# Interface mutations in a minibinder designed against BshA

The target is N-acetyl-alpha-D-glucosaminyl L-malate synthase BshA from Bacteroidales.

Target sequence: MRKYVDNICIGLEHFIDKVGYQSSVYNKNGETIKYLINDVSGKSEVFINKYNADAYILPNNAILRLFSYVFILMNYRSKYVELYCTGRLTVFYALFAKIFFRKLVVILRGTEFDGKVQSLSLNLYTLKMANVIIVKEYNLLKSIQKYSLEYKTSFLHNAVPQSNSSLEYTEREIDILFLNTPRASRNVLFLIDVFAQILKEKPYLNIVIAGFSVLDRSDNHIEEDYQYEVLHKIEKIGLKNKIKTLGFVSNSHSLLSISKIFIFPADIIFCNYTLLEAMSYGCVPIISNGEGAELIIDDEVDGRINNLDINDFVYSILDCLNCDIWNHYSINAKFKIKTGFSIETWYQNISKIKNKIV

Starting binder sequence: MKLSVKELKKITLDLADETIKEVEKSKNPKDKKYLDELRENKKMVEKLPETEENKKAIQNLGYDIVHIGDVFRRNQ

The predicted pose of the binder on its target:
């Protein structure tokens, strides 16, 4: 053992576009990290170059990939192995981290318990070997409790990159934006009724609903029948020319930066990445009182939390379509993200979690 | 998210420093007013003790820092 890094990280490539910037926060805080990354498209090179990441590109062959991992563990001492659960090799990555006496931090993706991406039993072995399990979605805590793993599980929110968006109220061309896949749990049929009522009072509002995967001509759409039901309702009540419907938006940042209100009447609020992004761009969040809402929004300070009631949402929307009120909430929403959900806050929280490992 | 007042103060000061660094890159002498305002807000945050009674004051100064940054960016 001739070299030292504080952390060895493996399996990040599925998140590399959204959280690859984590390398900069480790370095800023004097903590070293080596990334073991598959050579999957040019994204690995962009990540390495953009963040000057200490990376080792793993071979495509699964046997060679595991051998390379073990070789790195033999040549590098580390305090931690940070493991994102991916694929069949995950259990072996966990096993060898334990064999080499590393503190194993397992960060969940969200699919570990559905049995579709990887064997549930192999994922459970991985989690049992972990020194700590990190979850980023409240729903995963219920699954953790089912398998009696809550004693080693900590919740850690997503961080968002800091946005420098500064467009004023009058420069924001989209008045109301919904930007998520329309699912029953997000109450989009209810949202159409809210929009119908708003448009009676303000018929020229620019309203956009984006995320209809059925419009992108792909297979295996999440809740396909619900998405068609939403599109049908919009047409049936005569709003097809009043509400712009979009499929997948590859550059969601361009929509968020020009939107006044981000609306999200979902049953589960906490850790929705798009909500956090919207706030960082200065959108005023108008959300339901769903699960975890109060963990993100301080009602009447940096956004609005409403019951699933048409009149409550209509009132909040009309109130926030005032330039002075909007400016106040927009500034406060940005501050909430810059302080409570920044990459620096993320680092402080993961450090607290890791420091508790005996 | 549950930030302690100590953590909130540290992050607010970091935000001020990042914003000051951004404004310092400007060669327009008219932008000095933003720099002066940011530095004054930073000093006020530094003087506030890390107690629950000062949490709102720190937050309000943080809101001002965000606002000043936004105004600077609009005028570029």
């Amino acid at each position: 053992m001739r070299k030292y890094v504080d952390n060895i990280c493996i399996g990040l490539e599925h998140f590399i576009d959204k959280v690859g910037y984590q390398s900069s926060v480790y370095n800023k805080n004097g903590e070293t990290i080596k990334y073991l990354i598959n050579d999957v498209s040019g994204k690995s090179e962009v990540f390495i170059n953009k963040y000057n990441a200490d990376a080792y590109i793993l071979p495509n062959n699964a046997i060679l990939r595991l051998f390379s991992y073990v070789f790195i563990l033999m040549n590098y001492r580390s305090k931690y192995v940070e493991l994102y659960c991916t694929g069949r090799l995950t259990v072996f990555y966990a096993l060898f981290a334990k064999i080499f006496f590393r503190k194993l931090v397992v960060i969940l993706r969200g699919t570990e318990f559905d049995g579709k991406v990887q064997s549930l039993s192999l994922n459970l072995y991985t989690l049992k070997m972990a020194n700590v399990i990190i979850v980023k979605e409240y729903n995963l805590l219920k699954s953790i409790q089912k398998y009696s793993l809550e004693y080693k599980t900590s919740f850690l929110h997503n961080a968002v990159p800091q946005s420098n968006s500064s467009l004023e109220y009058t420069e924001r061309e989209i008045d109301i934006l919904f930007l998520n896949t329309p699912r029953a749990s997000r109450n989009v049929l209810f949202l159409i009724d809210v929009f119908a009522q708003i448009l009676k009072e303000k018929p020229y509002l620019n309203i956009v609903i984006a995320g209809f995967s059925v419009l992108d001509r792909s297979d295996n759409h999440i809740e396909e029948d619900y998405q068609y039901e939403v599109l049908h309702k919009i047409e049936k009540i005569g709003l097809k020319n009043k509400i712009k419907t979009l499929g997948f938006v590859s550059n969601s940042h361009s929509l968020l930066s020009i939107s006044k209100i981000f609306i999200f009447p979902a049953d589960i609020i906490f850790c929705n990445y798009t909500l956090l992004e919207a706030m960082s761009y200065g959108c005023v969040p108008i959300i339901s009182n769903g699960e975890g809402a109060e963990l993100i929004i301080d009602d009447e300070v940096d956004g609005r939390i409403n019951n699933l009631d048409i009149n409550d949402f209509v009132y909040s929307i009309l109130d926030c379509l005032n330039c002075d009120i909007w400016n106040h909430y927009s500034i406060n929403a940005k501050f909430k993200i810059k302080t409570g959900f920044s990459i620096e806050t993320w680092y402080q929280n993961i450090s607290k979690i890791k420091n508790k490992i005996v | 998210m549950k930030l302690s007042v100590k953590e909130l103060k540290k992050i607010t000061l970091d935000l001020a420093d990042e914003t000051i660094k951004e404004v310092e890159k400007s060669k327009n002498p008219k932008d000095k007013k933003y720099l002066d305002e940011l530095r004054e807000n930073k000093k006020m945050v530094e003087k506030l003790p890390e107690t629950e009674e000062n949490k709102k004051a720190i937050q309000n100064l943080g809101y001002d820092i965000v606002h000043i940054g936004d105004v600077f960016r609009r005028n570029q």

However plausible, the structures and binding effects described here are computed predictions, not measurements.

## 1. Candidate E22D/R73F

In the starting design, which serves as the reference, binder E22 in helix 1 grazes target N164, while binder R73 in helix 3 rests against target loop residues N164 and S166. Predicted affinity is lower with E22D/R73F, and neither mutation is kept. The candidate cannot be placed reliably on the target. A phenyl ring may suit this polar loop poorly, but its effect cannot be separated from that of the shortened acid.

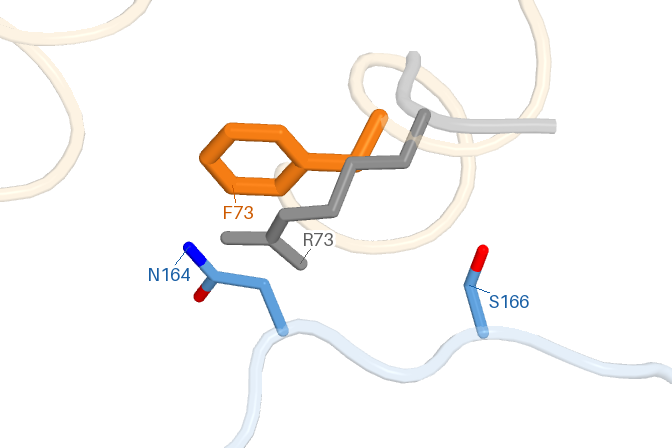
R73F beside target N164 and S166, with the old side chain in gray, the new one in orange and target residues in blue. Throughout, dashed lines are the polar contacts of just the one model drawn; the text goes by what most predictions agree on, which may be fewer bonds.

## 2. Candidate L15E

L15E puts an acid in binder helix 1, where leucine lies against target F335 and K338. The result is a much lower predicted affinity, so leucine stays. No dependable bound structure emerges. Although glutamate could in principle pair with the lysine, the cost of burying a charge beside the aromatic ring probably dominates.

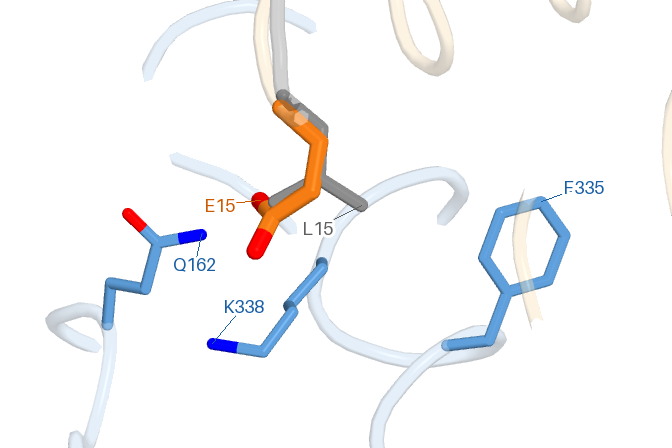
L15E overlaid on the earlier design's pose, with target Q162, F335 and K338.

## 3. Candidate R74H

Binder R74, in helix 3, hydrogen-bonds to the backbone of target S166 and leans on S166 and E168. With histidine in its place, predicted affinity is far lower, and the reference stands. The new contacts are uncertain. Histidine, being shorter and mostly uncharged, may fail both to reach the backbone and to complement the nearby acid.

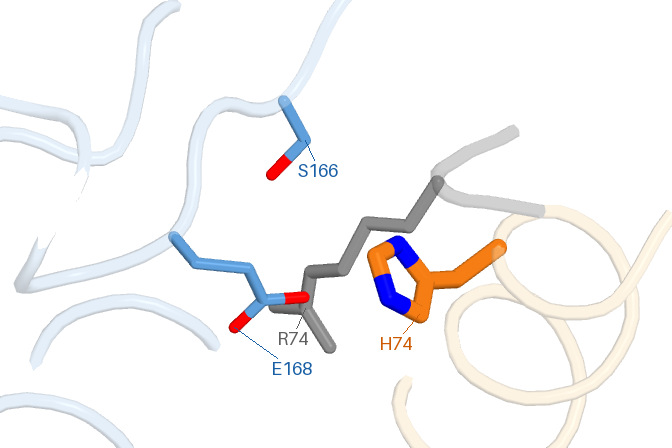
R74H with target S166 and E168.

## 4. Candidate K10H

K10H replaces a lysine in binder helix 1 that only brushes target Q348. Predicted affinity is higher, and this candidate becomes the reference. Binder H10 makes no persistent contact with the target, so the contacts do not explain the gain.

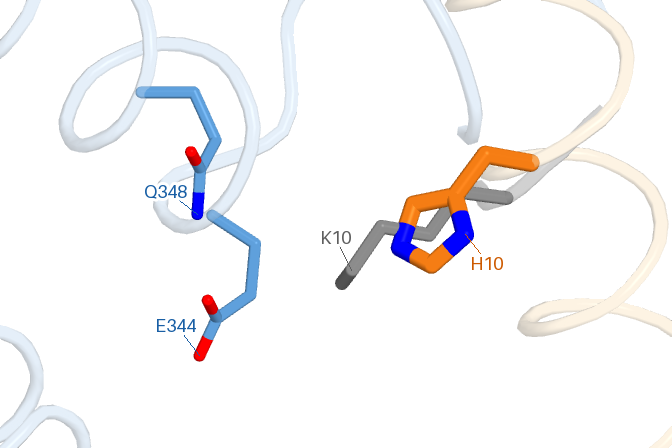
K10H with target E344 and Q348.

## 5. Candidate L15R/V66P

L15R/V66P alters both contacting helices of the binder: L15 meets target F335 and K338, and V66 in helix 3 sits against target I331, K334 and F335. The pair gives much lower predicted affinity and is discarded. Its binding mode is unresolved. Proline tends to disrupt a helix, and arginine brings positive charge toward target K338, so either mutation could be responsible.

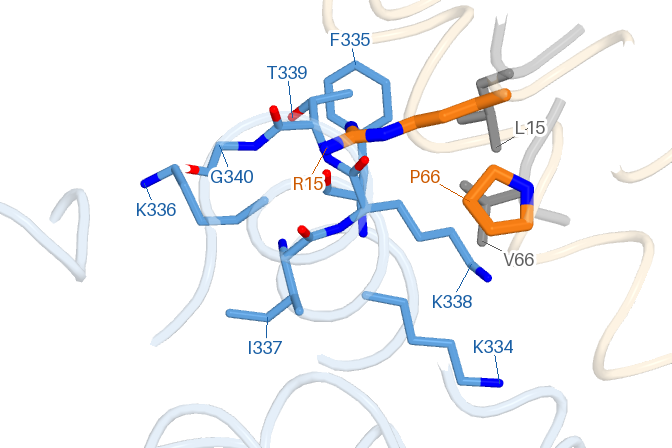
L15R/V66P overlaid on the earlier design's pose, with target residues K334 through G340.

## 6. Candidate L3Q

Binder L3, in the N-terminal loop, lies against target T339 and here becomes glutamine. Predicted affinity is essentially unchanged, and the reference remains the K10H design. Binder Q3 hydrogen-bonds to the backbone of target T339, and binder R73 no longer sits close to the similarly charged target K338. These apparent benefits may merely offset the lost leucine packing and the cost of stripping water from an amide.

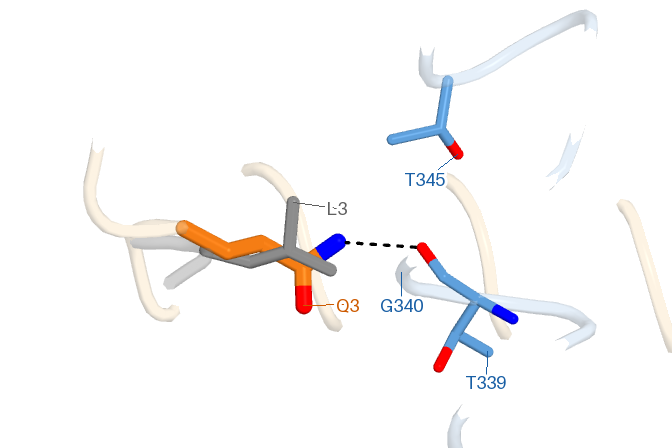
L3Q with target T339, G340 and T345.

## 7. Candidate D70E

D70E lengthens an acid in binder helix 3 that forms a salt bridge with target K334 and touches target S166. Although the charge is conserved, predicted affinity is far lower, and aspartate is retained. No trustworthy arrangement of the complex is found. The extra methylene may push the carboxylate out of position between the target's loop and helix.

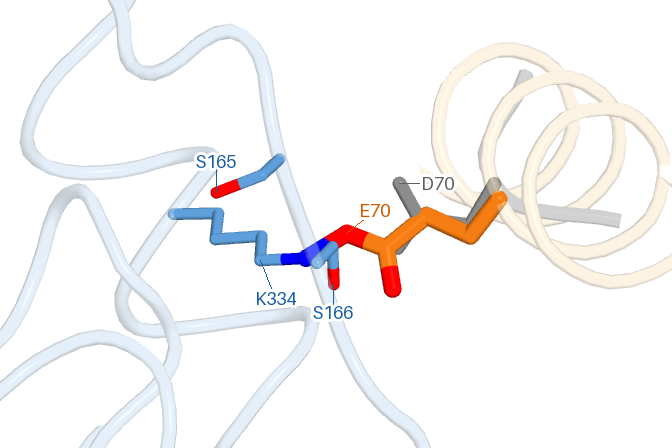
D70E with target S165, S166 and K334.

## 8. Candidate E7G

E7G removes a side chain in binder helix 1 that forms a salt bridge with target K352. This candidate has much lower predicted affinity and is set aside. Its position on the target is uncertain. Glycine cannot form the ion pair and also tends to loosen helices, and both effects plausibly contribute.

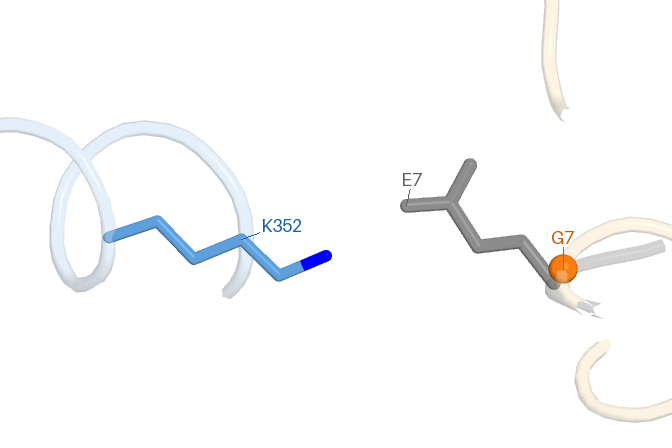
E7G with target K352.

## 9. Candidate Y63F

Binder Y63, in helix 3, rests on target N332 and F335, and Y63F removes its hydroxyl. Predicted affinity is far lower, so tyrosine stays. The modelled complex is too uncertain to show new contacts. The hydroxyl may suit the polar surroundings of target N332, but no hydrogen bond is evident for it in the reference, leaving the size of the loss unexplained.

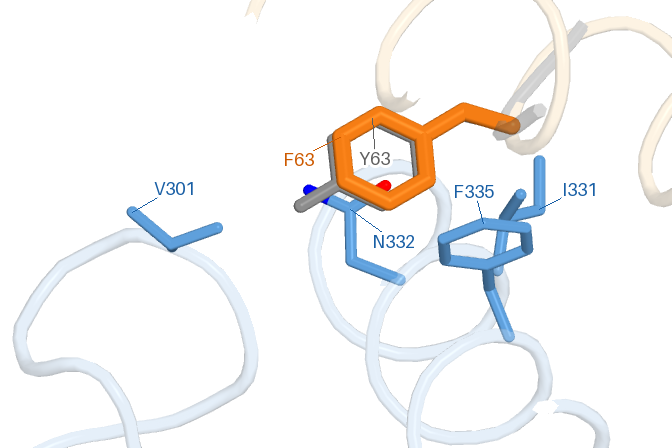
Y63F with target V301, I331, N332 and F335.

## 10. Candidate G62L/R73E

Both mutations in G62L/R73E fall in binder helix 3, where G62 has a glancing contact with target F335, and R73 touches target N164 while lying near the positive target K338. Together they give much lower predicted affinity, and neither is adopted. No clear docking geometry results. Leucine may crowd target F335, outweighing any relief of charge repulsion, or the arginine may itself be useful beside the loop.

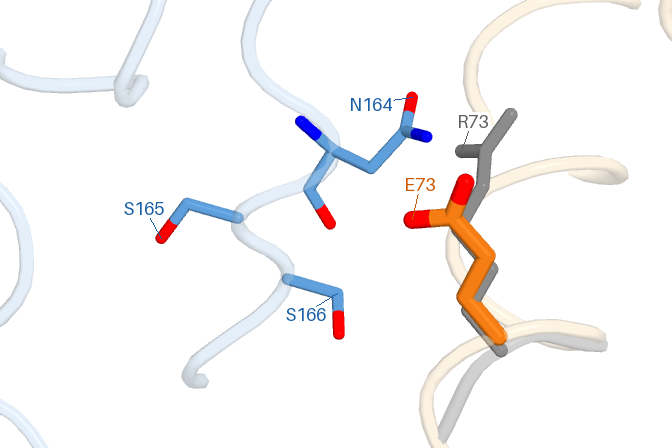
R73E overlaid on the earlier design's pose, with target N164, S165 and S166.

## 11. Candidate L3Q/H67R

L3Q/H67R changes the binder's loop leucine, which contacts target T339, and a helix 3 histidine that lies against target I331. Predicted affinity is higher, and both mutations join K10H in the reference.

Binder Q3 again hydrogen-bonds to the backbone of target T339, and binder R67 keeps the contact with target I331. Elsewhere, binder M1 now touches target N349, and binder R73 is no longer close to target K338. Because L3Q alone is neutral on the same background, the gain appears to need H67R, either by itself or together with Q3. Arginine's flexible aliphatic stem may fit the isoleucine better while leaving its charge in solvent.

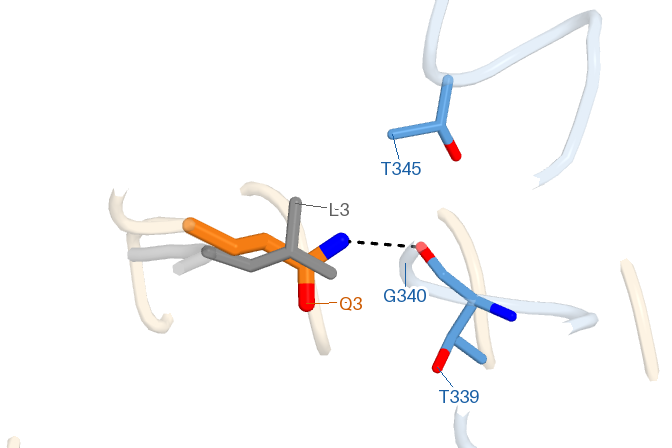
L3Q shown beside target T339, G340 and T345.

## 12. Candidate I11N

I11N exchanges a hydrophobic residue in binder helix 1, resting against target T339, for a small amide. The mutation yields higher predicted affinity and is carried into the reference. Binder N11 preserves the contact with target T339 and adds a hydrogen bond to its backbone. That bond probably explains the gain, by satisfying a polar group without giving up packing. The improvement comes even though binder R73 is once more near target K338.

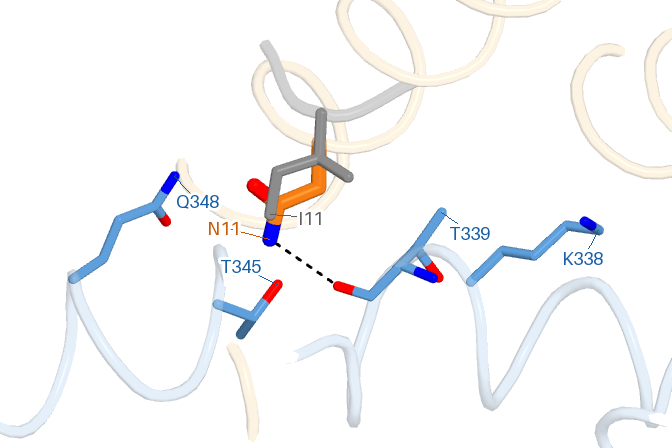
I11N with target K338, T339, T345 and Q348.

## 13. Candidate N11M/V66Y

N11M/V66Y replaces the binder asparagine bonded to the backbone of target T339, along with the helix 3 valine seated against target I331, K334 and F335. Predicted affinity is much lower, leaving the reference as it is. The candidate has no well-defined bound orientation. Methionine cannot reproduce the amide's hydrogen bond, and tyrosine may be too large for the valine's site, but their separate costs are unknown.

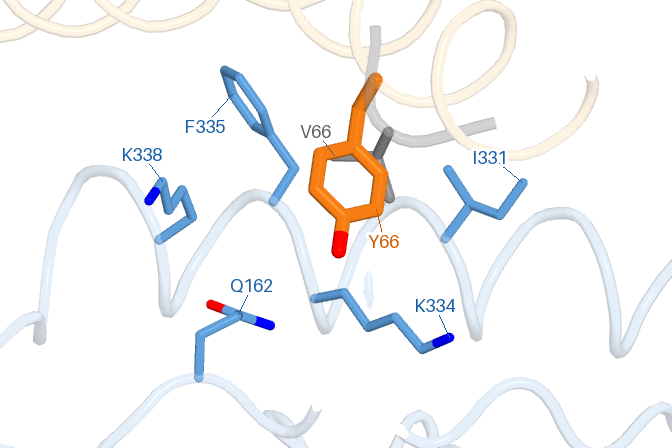
V66Y with target Q162, I331, K334, F335 and K338.

## 14. Candidate Q59H/V66Y

Here V66Y is paired with Q59H, also in binder helix 3. Both original residues touch target F335, and the valine also meets target I331 and K334. Far lower predicted affinity rules this candidate out, and its contacts cannot be assigned reliably. Crowding by tyrosine would fit both this result and candidate 13, although histidine may also disturb the packing around target F335.

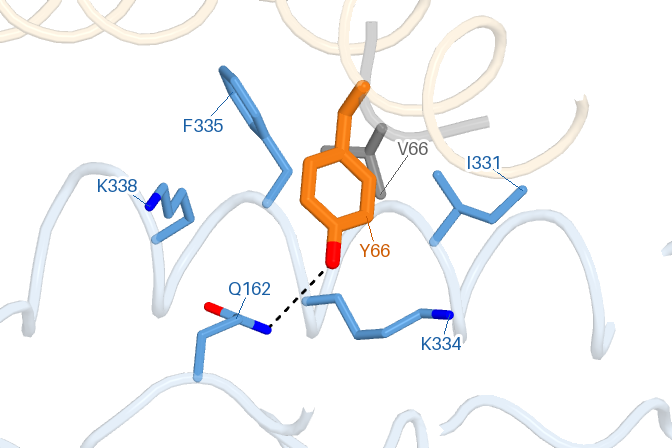
V66Y shown among target Q162, I331, K334, F335 and K338.

## 15. Candidate Y63E/V66Y

Y63E/V66Y alters neighbouring turns of binder helix 3, where Y63 contacts target N332 and F335, and V66 contacts target I331, K334 and F335. Predicted affinity is again much lower, and the reference holds. No credible complex is obtained. Trading an aromatic ring for a charge beside target F335 is probably costly. Every candidate carrying V66Y fares poorly, which casts suspicion on that mutation, but none tests it alone.

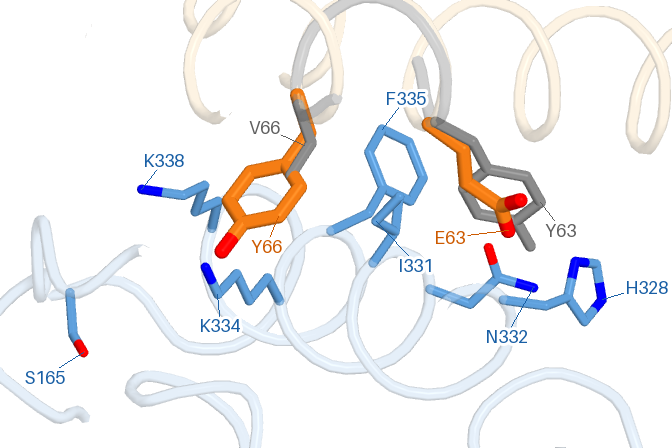
Y63E/V66Y overlaid on the earlier design's pose, with target residues including I331, N332, K334 and F335.

## 16. Candidate G62S

G62S adds a small polar side chain where binder helix 3 just skims target F335. Even this modest addition makes predicted affinity far lower, so glycine is kept. The bound geometry is uncertain. The helix may pass too close to the target's ring to leave room for a side chain, an explanation that also fits G62L in candidate 10.

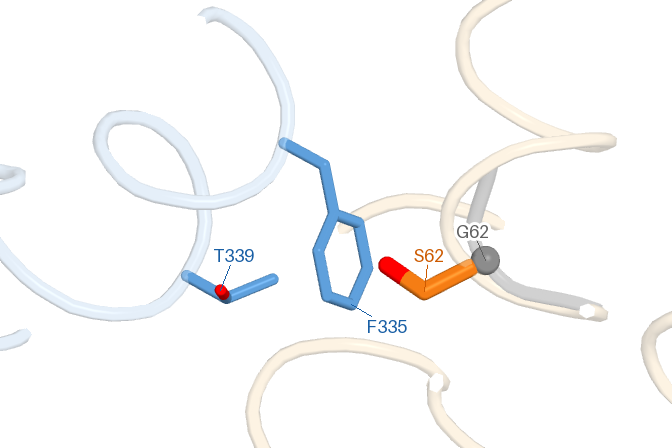
G62S overlaid on the earlier design's pose, with target F335 and T339.

## 17. Candidate Y63S/R74Y

In binder helix 3, Y63S/R74Y replaces the tyrosine lying on target N332 and F335 and the arginine that bonds to the backbone of target S166 and touches target E168. Predicted affinity is much lower, and neither mutation is retained.

Binder S63 hydrogen-bonds to target N332 but loses the contact with F335. Binder Y74 loses the backbone bond and only grazes target E168 and E171. Meanwhile, binder V66 gains a contact with target K338, and binder R73 is no longer near that lysine. The lost aromatic packing and loop anchoring probably outweigh these gains, though the effect cannot be divided between the mutations.

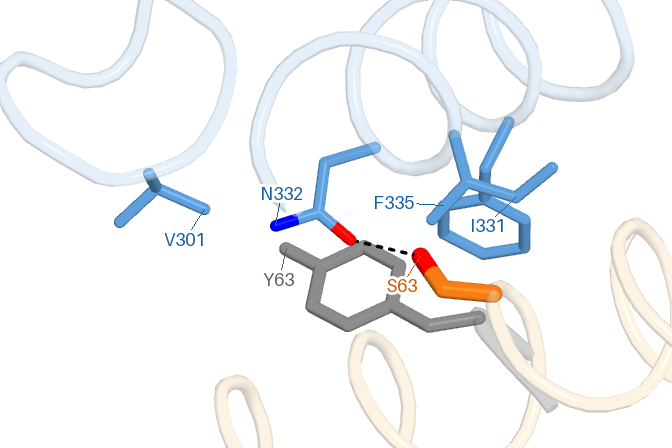
Y63S with target V301, I331, N332 and F335.

## Final design

The best design is candidate 12, which carries L3Q/K10H/I11N/H67R. Its predicted affinity is far higher than that of the starting design, and its interface is modelled with confidence.

Final binder sequence: MKQSVKELKHNTLDLADETIKEVEKSKNPKDKKYLDELRENKKMVEKLPETEENKKAIQNLGYDIVRIGDVFRRNQ

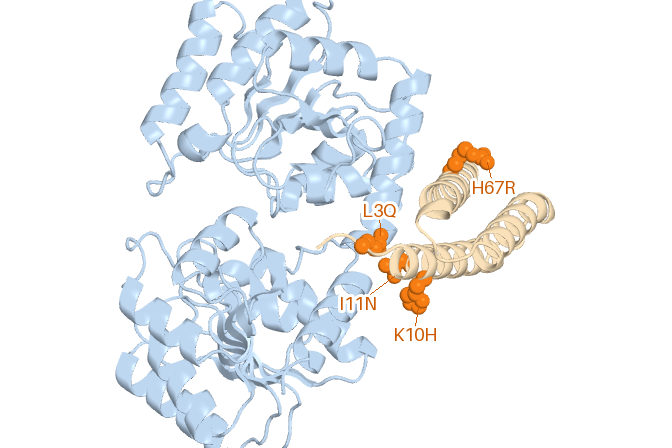
The whole final complex, with the target in pale blue, the binder in pale orange and the side chains that differ from the start as orange spheres.

## What the predictions favor

The modelled interface centres on target F335, which is surrounded by binder L8, T12 and L15 from helix 1 and Q59, Y63 and V66 from helix 3. Single mutations favor leucine over an acid at binder position 15, glycine over serine at 62, and tyrosine over phenylalanine at 63. A compact hydrophobic residue appears preferable at 66, although that evidence comes only from paired mutations.

Around this core, the predictions favor polar side chains of the appropriate reach. Binder E7 pairs with target K352, binder D70 pairs with target K334, and binder R74 bonds to the backbone of target S166. Amides at binder positions 3 and 11 engage the backbone of target T339, with N11 improving predicted affinity and Q3 neutral on its own. Arginine is favored at binder position 67, against target I331, at least alongside Q3. Histidine is favored at binder position 10 despite lacking a steady contact.

The predictions argue against placing charge or extra bulk around target F335, putting proline or a new glycine into the contacting helices, and replacing the arginine at binder position 74. Chemical similarity is no safeguard on this surface, since D70E and Y63F each give far lower predicted affinity.